User: The target is the energy transducer TonB from Massilia, and the binder is an 80-residue minibinder.

Target sequence: MSGSSLSPYRKLRIVATALAAAILGACAQTPRTAPADGATKAVVLFQSCAKPDWPDEDFRAGHDGTVTLNFLVGADGKATQATILKSSGYPAMDEAARDGIVKCQFKPATVDGTPVERWTQMQYVWSHG

Starting binder: QKKKKKMKPEPFFKSKNPKYNKLQKEFKKDIREYMKKNGSKDEIPMDDMQEAYEKFVKKLDEENIPDEDFVIPFNFGDDQ

Predicted starting complex, target first:
């Protein structure tokens, strides 16, 4: 029974998931996207977005909240994957925000001026005012 | 200007990254200046928001701010 719980890292699964060994504490986590010189982030083009449809039941109930979304933006400026990172507390509102915003156009990320695929995070705020 | 599309700036949270917080403060200042110029206390024209947002992101790129530190809230407003 060596290795008595000397390491609480069991929860973090030190190396099975990630390669980027240079990051302190990263042994148990997926590597962060490291910034690099000449890299730019993907940028949403707000004018290209349609307003997400507020689910009727949530709207009538006065539900407000903020959903945090992650979008994989392709080199062509279109989102190809969308995930919910943090719920607003109301799943239908989370999905409506995701489904509406995934249709936006983006200015793609670049590396040394060349468009590349990259994740970008966005928060959508549902507010009655 | 043309379509009267507007956005509501939402409250921002501080990050553990002080470089990000400094740039976020500058972004908030730009938003307030656009709202003042347009005679509004709570809405910003979408084109002005886009301009301020792209300026902010450019600065995040120049300072090599990690993607996970960059999140801003937004809302298209009720009358869109």
């Amino acid at each position: 029974m060596s290795g008595s719980s000397l390491s609480p890292y069991r929860k973090l699964r030190i190396v099975a998931t990630a390669l980027a060994a240079a990051i302190l504490g990263a042994c148990a986590q997926t590597p962060r996207t490291a910034p690099a010189d000449g890299a730019t982030k993907a940028v949403v083009l707000f004018q290209s977005c349609a307003k997400p449809d507020w689910p009727d039941e949530d709207f009538r109930a006065g539900h407000d909240g903020t959903v945090t979304l992650n979008f994989l933006v392709g080199a062509d400026g279109k989102a190809t994957q969308a995930t919910i990172l943090k719920s607003s507390g109301y799943p239908a509102m989370d999905e409506a925000a995701r489904d509406g915003i995934v249709k936006c156009q983006f200015k793609p990320a670049t590396v040394d001026g060349t468009p590349v695929e990259r994740w970008t995070q966005m928060q959508y705020v549902w507010s009655h005012g | 200007q043309k379509k009267k599309k507007k956005m509501k700036p939402e409250p921002f949270f501080k990050s553990k990254n002080p470089k990000y917080n400094k740039l976020q403060k500058e972004f908030k200042k730009d938003i307030r200046e656009y709202m003042k110029k347009n005679g509004s206390k709570d809405e910003i024209p979408m084109d002005d928001m886009q301009e301020a947002y792209e300026k902010f992101v450019k600065k995040l790129d120049e300072e090599n701010i990690p993607d996970e530190d960059f999140v801003i809230p937004f809302n298209f407003g009720d009358d869109q």

What does the site look like?

Expert: It includes the target's stretch from T40 to P52, where F46 sits in a helix, and a target strand from Q121 to V125. The binder lays its second helix along the first region and pairs a short strand with the second. All structures and outcomes here are computed, not measured. Each step is compared with the baseline, the best design so far.

User: The first step combines P73R and F76W. Binder strand residue P73 grazes target Q123 and V125, while loop residue F76 rests against target F46, C49, K51, P52 and Y124. If built, would this variant outbind the baseline?

Expert: Probably not; they are predicted to be even. R73 hydrogen-bonds to target T66 and Q123, and W76 keeps the old partners except F46. The mutations could each be neutral, or could cancel out.

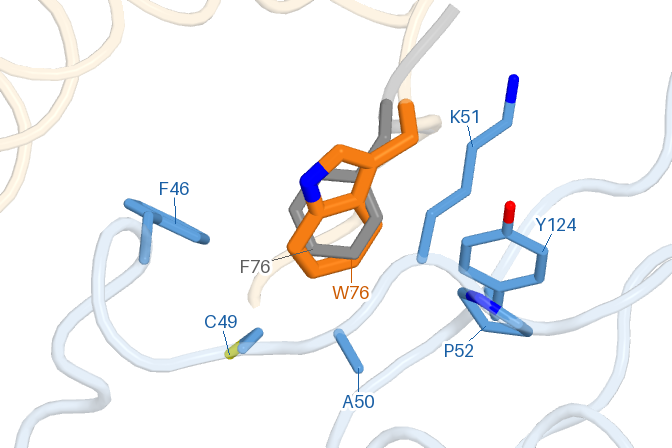
F76W is shown with the old side chain gray, the new one orange, and target residues, including F46, K51 and P52, blue. The close-ups each come from a single predicted structure, whose polar contacts are dashed; the description keeps to bonds found in a majority of the models.

User: M46, in the binder's second helix, touches target F46 and Q47. Verdict on M46I?

Expert: Neutral, by prediction. Isoleucine reaches the same residues, so a branched hydrophobic side chain seems able to stand in for methionine.

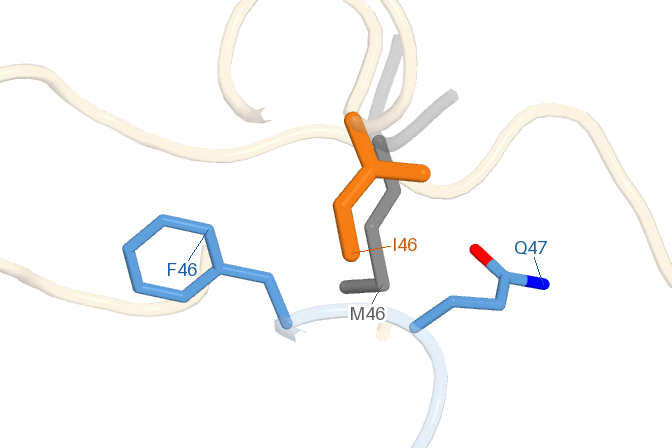
M46I is shown beside target F46 and Q47.

User: Binder I72 pairs its backbone with target Q123, and F76 covers the patch around target P52. Would swapping in I72Y and F76Y upgrade binding?

Expert: No, it is a predicted downgrade. The pose shifts, and although Y72 gains target V44, F46 and M122, Y76 retains only K51. The added hydroxyl may suit that largely nonpolar patch poorly, but neither mutation is isolated.

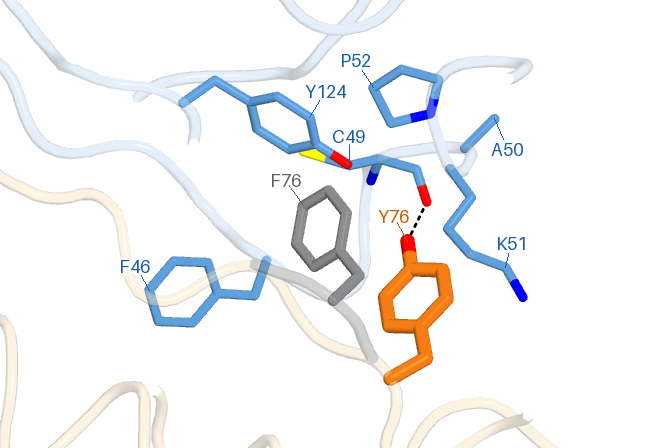
F76Y appears with target F46, C49, A50, K51, P52 and Y124.

User: Binder helix residue D61 touches target T40 and hydrogen-bonds to the K41 backbone. Is D61E worse at binding than the baseline?

Expert: No, they are modelled as comparable. Glutamate keeps both interactions and also leans on target K41, so the extra length apparently fits without adding much.

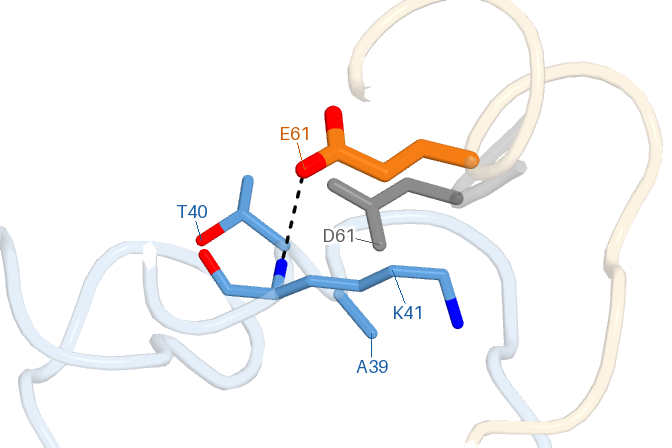
D61E is shown near target A39, T40 and K41.

User: Back at binder M46, against target F46 and Q47, does M46L reduce affinity?

Expert: No, predicted affinity seems steady. Leucine preserves those contacts, as isoleucine does, suggesting that the exact hydrophobic shape matters little here.

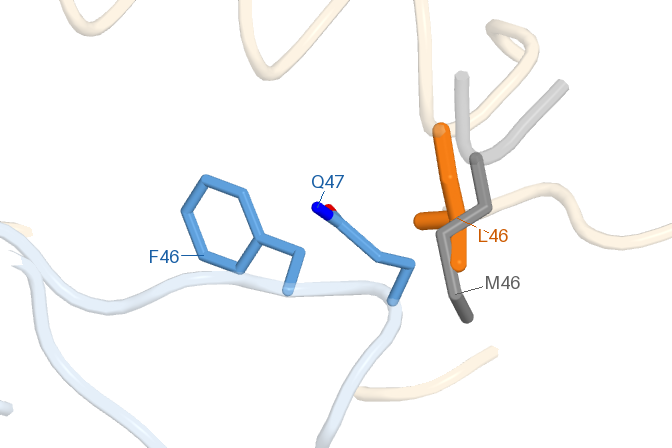
M46L appears alongside target F46 and Q47.

User: Binder I72 meets target Q123 through its backbone. With I72F, would the binder hold on more firmly?

Expert: No, about as firmly as before, in the model. F72 keeps a backbone bond to target Q123 and reaches F46, while binder V71 loses target Q121. Gain and loss may balance.

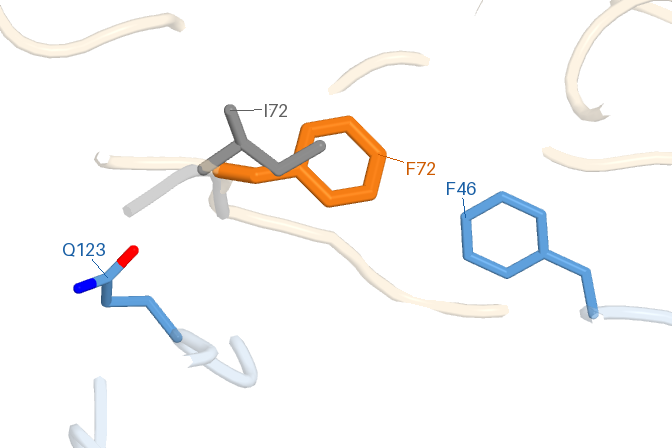
I72F is shown with target F46 and Q123.

User: In the binder's loops, K5 brushes target Q47 and C49, and P66 brushes target K41. Would a variant with K5T and P66L beat the baseline?

Expert: Probably not; the prediction is a tie. T5 has no lasting contact, and L66 still only skims target K41, which loses its salt bridge to binder D67. Both positions seem peripheral in this pose.

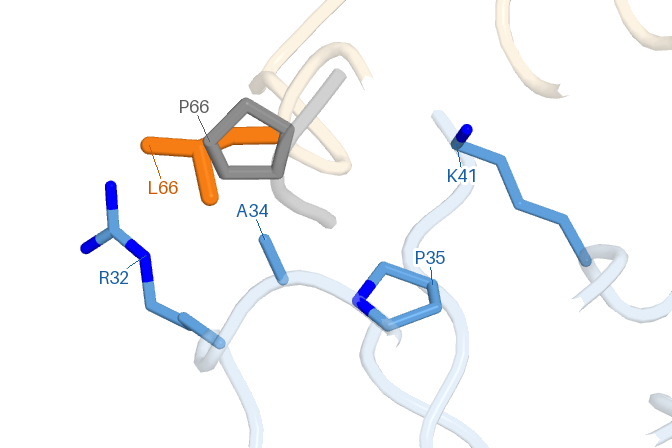
P66L appears with target R32, A34, P35 and K41.

User: Binder loop residue M7 lies against target F46, while the binder's terminal Q80 has no regular partner. Verdict on M7N with Q80N?

Expert: Detrimental, as computed. Neither asparagine holds a contact, the pose moves, and binder E10 and Q50 stop packing against target V125 and F46, respectively. Losing methionine's hydrophobic cover on the ring is a plausible cause, though Q80N cannot be excluded.

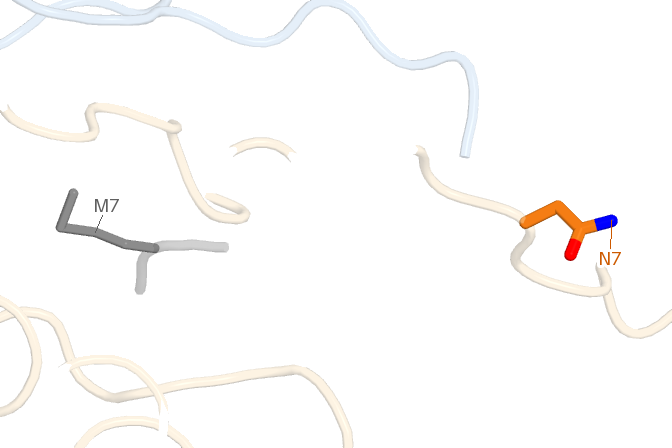
M7N is shown with the old binder laid onto the new pose.

User: In the loop before the binder's strand, F70 touches target K41, and V71 touches target Q121 and Q123. Would F70Y plus V71R be an upgrade?

Expert: No, more of a wash, the prediction says. Y70 stays on target K41, while R71 keeps valine's partners, reaches target T68 and hydrogen-bonds to Q121. Such a bond may gain little because it replaces bonds to water.

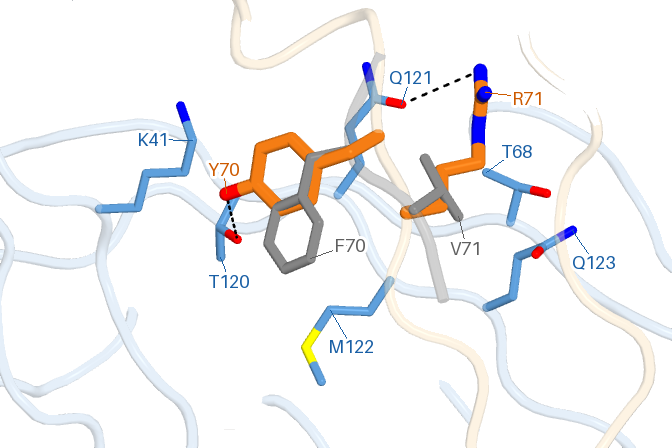
V71R and F70Y appear with target residues including K41, T68, Q121 and Q123.

User: Binder P73 makes only glancing contact with target Q123 and V125. Does P73L bind worse than the baseline?

Expert: No, their computed binding is comparable. L73 settles against target Q123 and binder I72 adds backbone pairing with target Q121, but binder F74 loses its packing against Q123. Contact seems mostly redistributed.

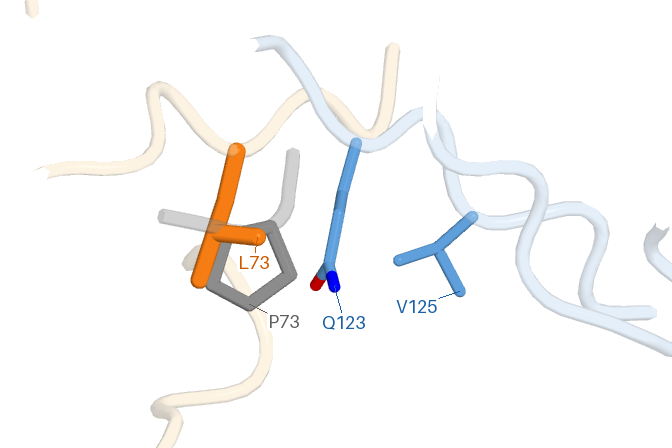
P73L is shown beside target Q123 and V125.

User: The baseline is still the starting design, with F76 against target F46, C49, K51, P52 and Y124. Does F76W alone reduce affinity?

Expert: No, predicted affinity rises greatly, and this becomes the baseline. W76 covers target C49, A50, K51 and P52, giving up F46 and Y124. Binder K5 now hydrogen-bonds to the backbone of target Q47 and C49, and binder D67 gains a backbone bond to target Q121. The broader ring probably fits this target loop better. By comparison, P73R appears to cancel that benefit in the first step.

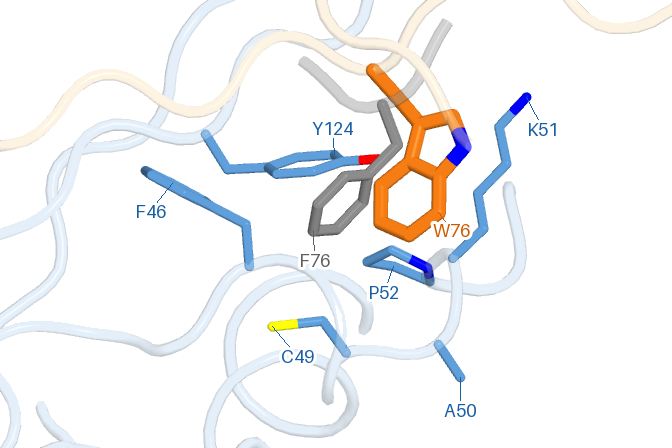
F76W appears with target F46, C49, A50, K51, P52 and Y124.

User: Next door, binder loop residue N75 rests on target V125. Would N75S give a firmer hold?

Expert: No, the expected hold is less firm. Serine still touches target V125, and binder E10 regains contact with it, so the contacts don't explain the decline.

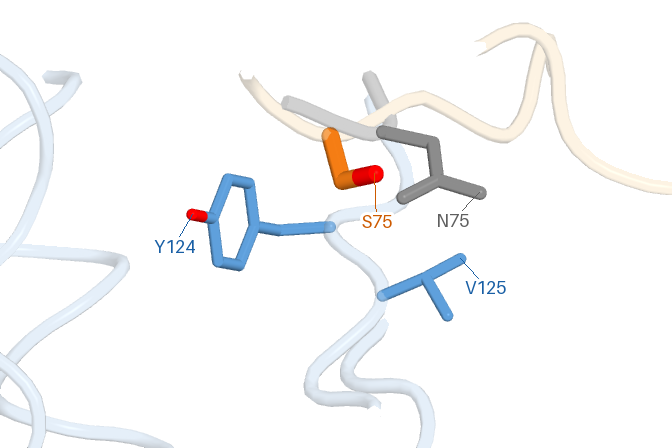
N75S is shown near target Y124 and V125.

User: Binder M46 sits against target F46 and Q47, and P73 hardly reaches target Q123. Would M46I with P73R beat the baseline?

Expert: Probably not; it is predicted to fall far short. I46 keeps its partners and R73 hydrogen-bonds to target T66 and Q123, but the bonds from binder K5 to target Q47 and binder D67 to target Q121 disappear. Since M46I alone is neutral on the starting design, arginine is the likelier culprit, perhaps disturbing the arrangement that W76 favors.

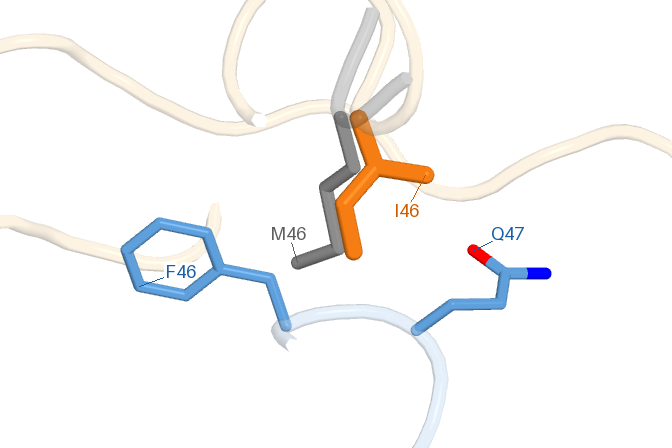
M46I is drawn with target F46 and Q47.

User: Binder I72 now touches target F46 and M122 and pairs with the backbone of Q121 and Q123. Verdict on I72V?

Expert: Neutral in the prediction, so isoleucine stays. Valine keeps all those interactions, though binder F74 loses target I101. Backbone pairing may matter more here than side-chain size.

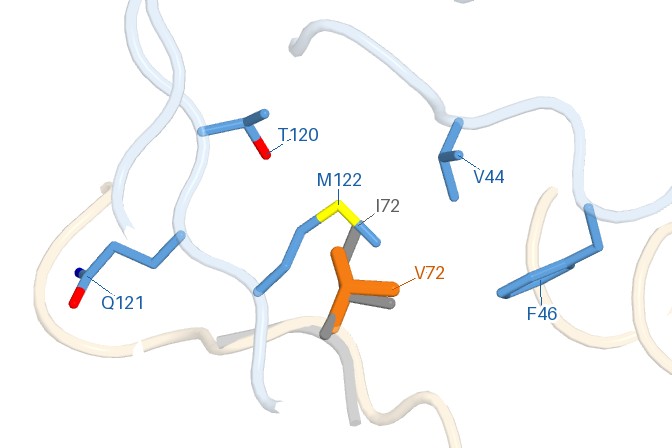
I72V appears among target V44, F46, T120, Q121 and M122.

User: Binder helix residue D47 touches and hydrogen-bonds to target Q47, while V71 lies across target Q121, M122 and Q123. Suppose D47S and V71I go in. Is that an upgrade?

Expert: Yes, a predicted upgrade, and both join W76 in the baseline. S47 only grazes target Q47, and I71 keeps valine's partners. Binder F70 gains a backbone bond to target Q121, and binder I72 reaches target V43. Isoleucine may seat the loop better, but the credit cannot be divided between the mutations.

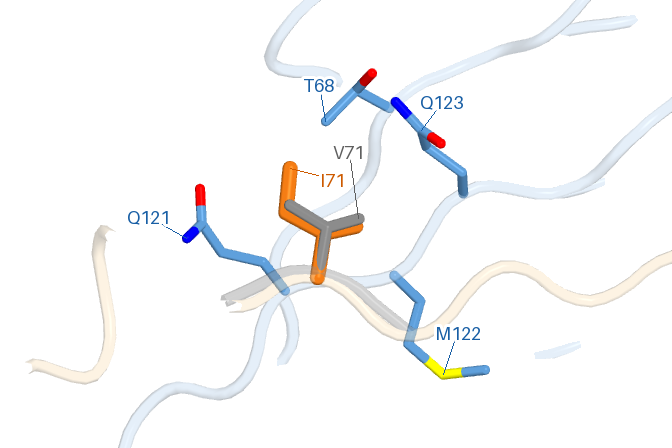
V71I is shown with target T68, Q121, M122 and Q123.

User: Binder N75 still leans on target V125. Is N75G worse at binding than the baseline?

Expert: Yes, it is modelled as worse. Glycine scarcely reaches target V125, binder W76 loses target P52, and binder F70 loses its bond to target Q121. With serine also unfavorable, asparagine may help shape the loop that carries W76.

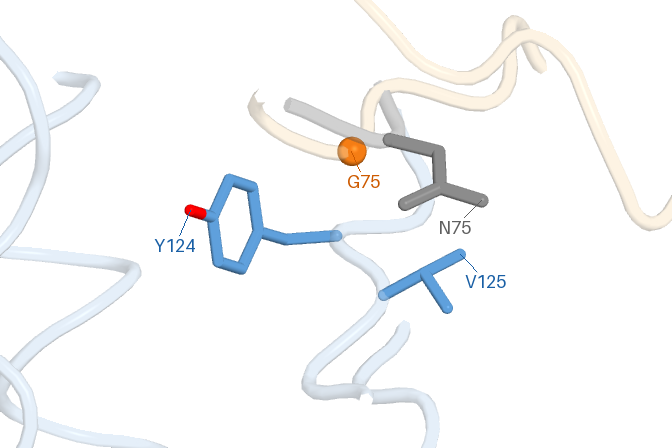
N75G appears beside target Y124 and V125.

User: Binder K5 bonds to the backbone of target Q47 and C49, and M46 touches target F46 and Q47. Does K5N with M46I reduce affinity?

Expert: Yes, computed affinity seems to decrease. I46 keeps its contacts, but N5 merely brushes target Q47, and binder W76 loses target A50. Asparagine is probably too short to replace lysine's bonds, though it is not tested alone. The neutral step containing K5T comes before those bonds form.

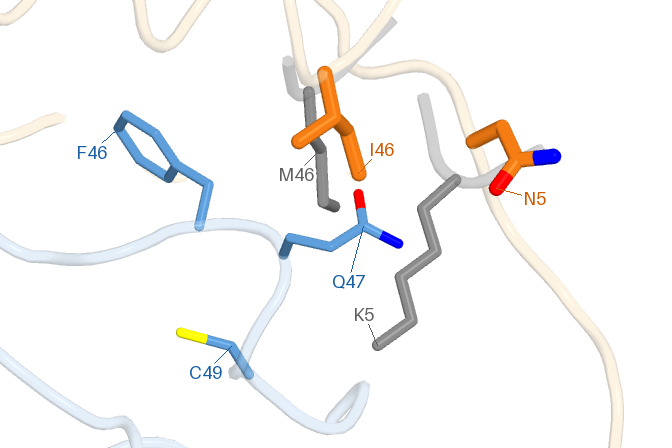
M46I and K5N are shown with target F46, Q47 and C49.

User: Binder I71 spans target Q121, M122 and Q123. Would the binder grip more firmly with I71G?

Expert: No, far less firmly, by prediction. G71 only skims target Q123. Binder K5 loses its bonds to the target backbone, and binder D67 loses its salt bridge with target R118. Removing the side chain probably both sacrifices packing and loosens the loop.

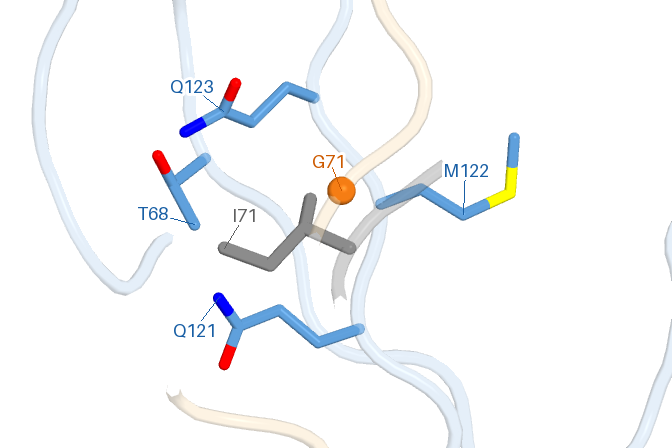
I71G appears with target T68, Q121, M122 and Q123.

User: Binder F70 lies against target K41 and makes a backbone bond to target Q121. If built, would F70L outbind the baseline?

Expert: Probably not; it is expected to be much weaker. Leucine still touches target K41, but the backbone bonds from binder positions 67 and 70 to target Q121 vanish. A flat aromatic ring may fit along lysine better, consistent with tyrosine being tolerated alongside V71R.

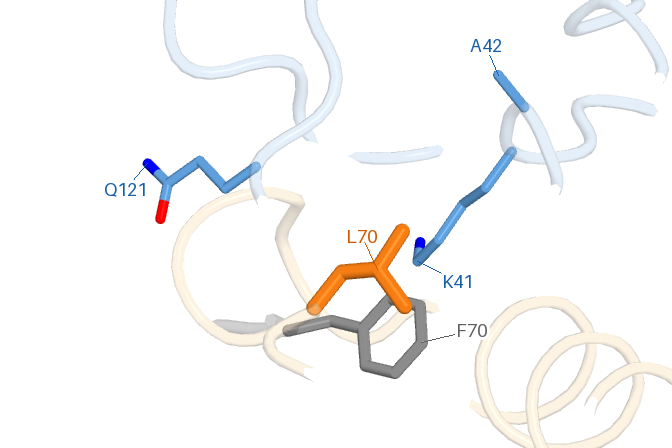
F70L is shown near target K41, A42 and Q121.

User: Which design comes out best overall?

Expert: The one carrying D47S, V71I and F76W. It is predicted to bind far better than the start, and its interface is modelled with confidence.

Final binder: QKKKKKMKPEPFFKSKNPKYNKLQKEFKKDIREYMKKNGSKDEIPMSDMQEAYEKFVKKLDEENIPDEDFIIPFNWGDDQ

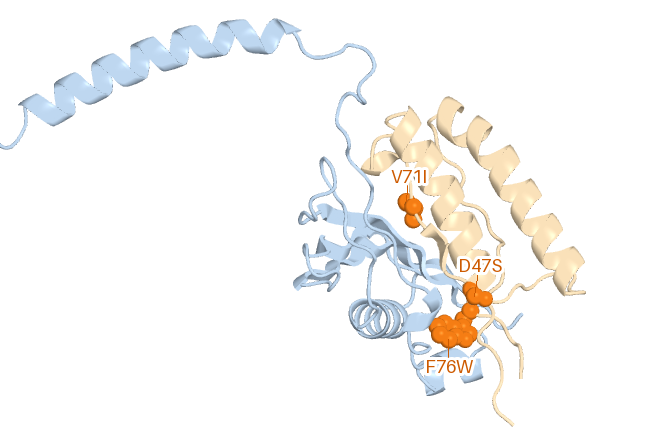
The whole final complex shows the target in pale blue and the binder in pale orange, with side chains that differ from the start as orange spheres.

User: What does this target want from a binder?

Expert: The predictions favor tryptophan at binder position 76, against target C49 through P52. They also favor backbone pairing from binder 72 and 74 to the target's Q121 to V125 strand, supported by an aromatic ring at binder 70, a substantial side chain such as isoleucine at 71, and asparagine at 75. Isoleucine's gain is seen only together with binder S47.

In the favored design, binder M7, M46, M49, Y53, I72 and F74 give target F46 a hydrophobic surround, with some freedom of shape at binder 46 and 72. Binder K5 and Q50 hydrogen-bond to the target backbone, while acidic E54 meets target K107 and D67 meets target K41 and R118. Several of these positions are never varied, so their roles rest on the modelled contacts alone.

The predictions disfavor glycine at binder 71 or 75, serine at 75, leucine at 70, and arginine at 73 alongside W76. Paired mutations also cast doubt on asparagine at 5 or 7 and tyrosine at 72 or 76. An added hydrogen bond counts for little in these models when it comes with losses elsewhere in the interface.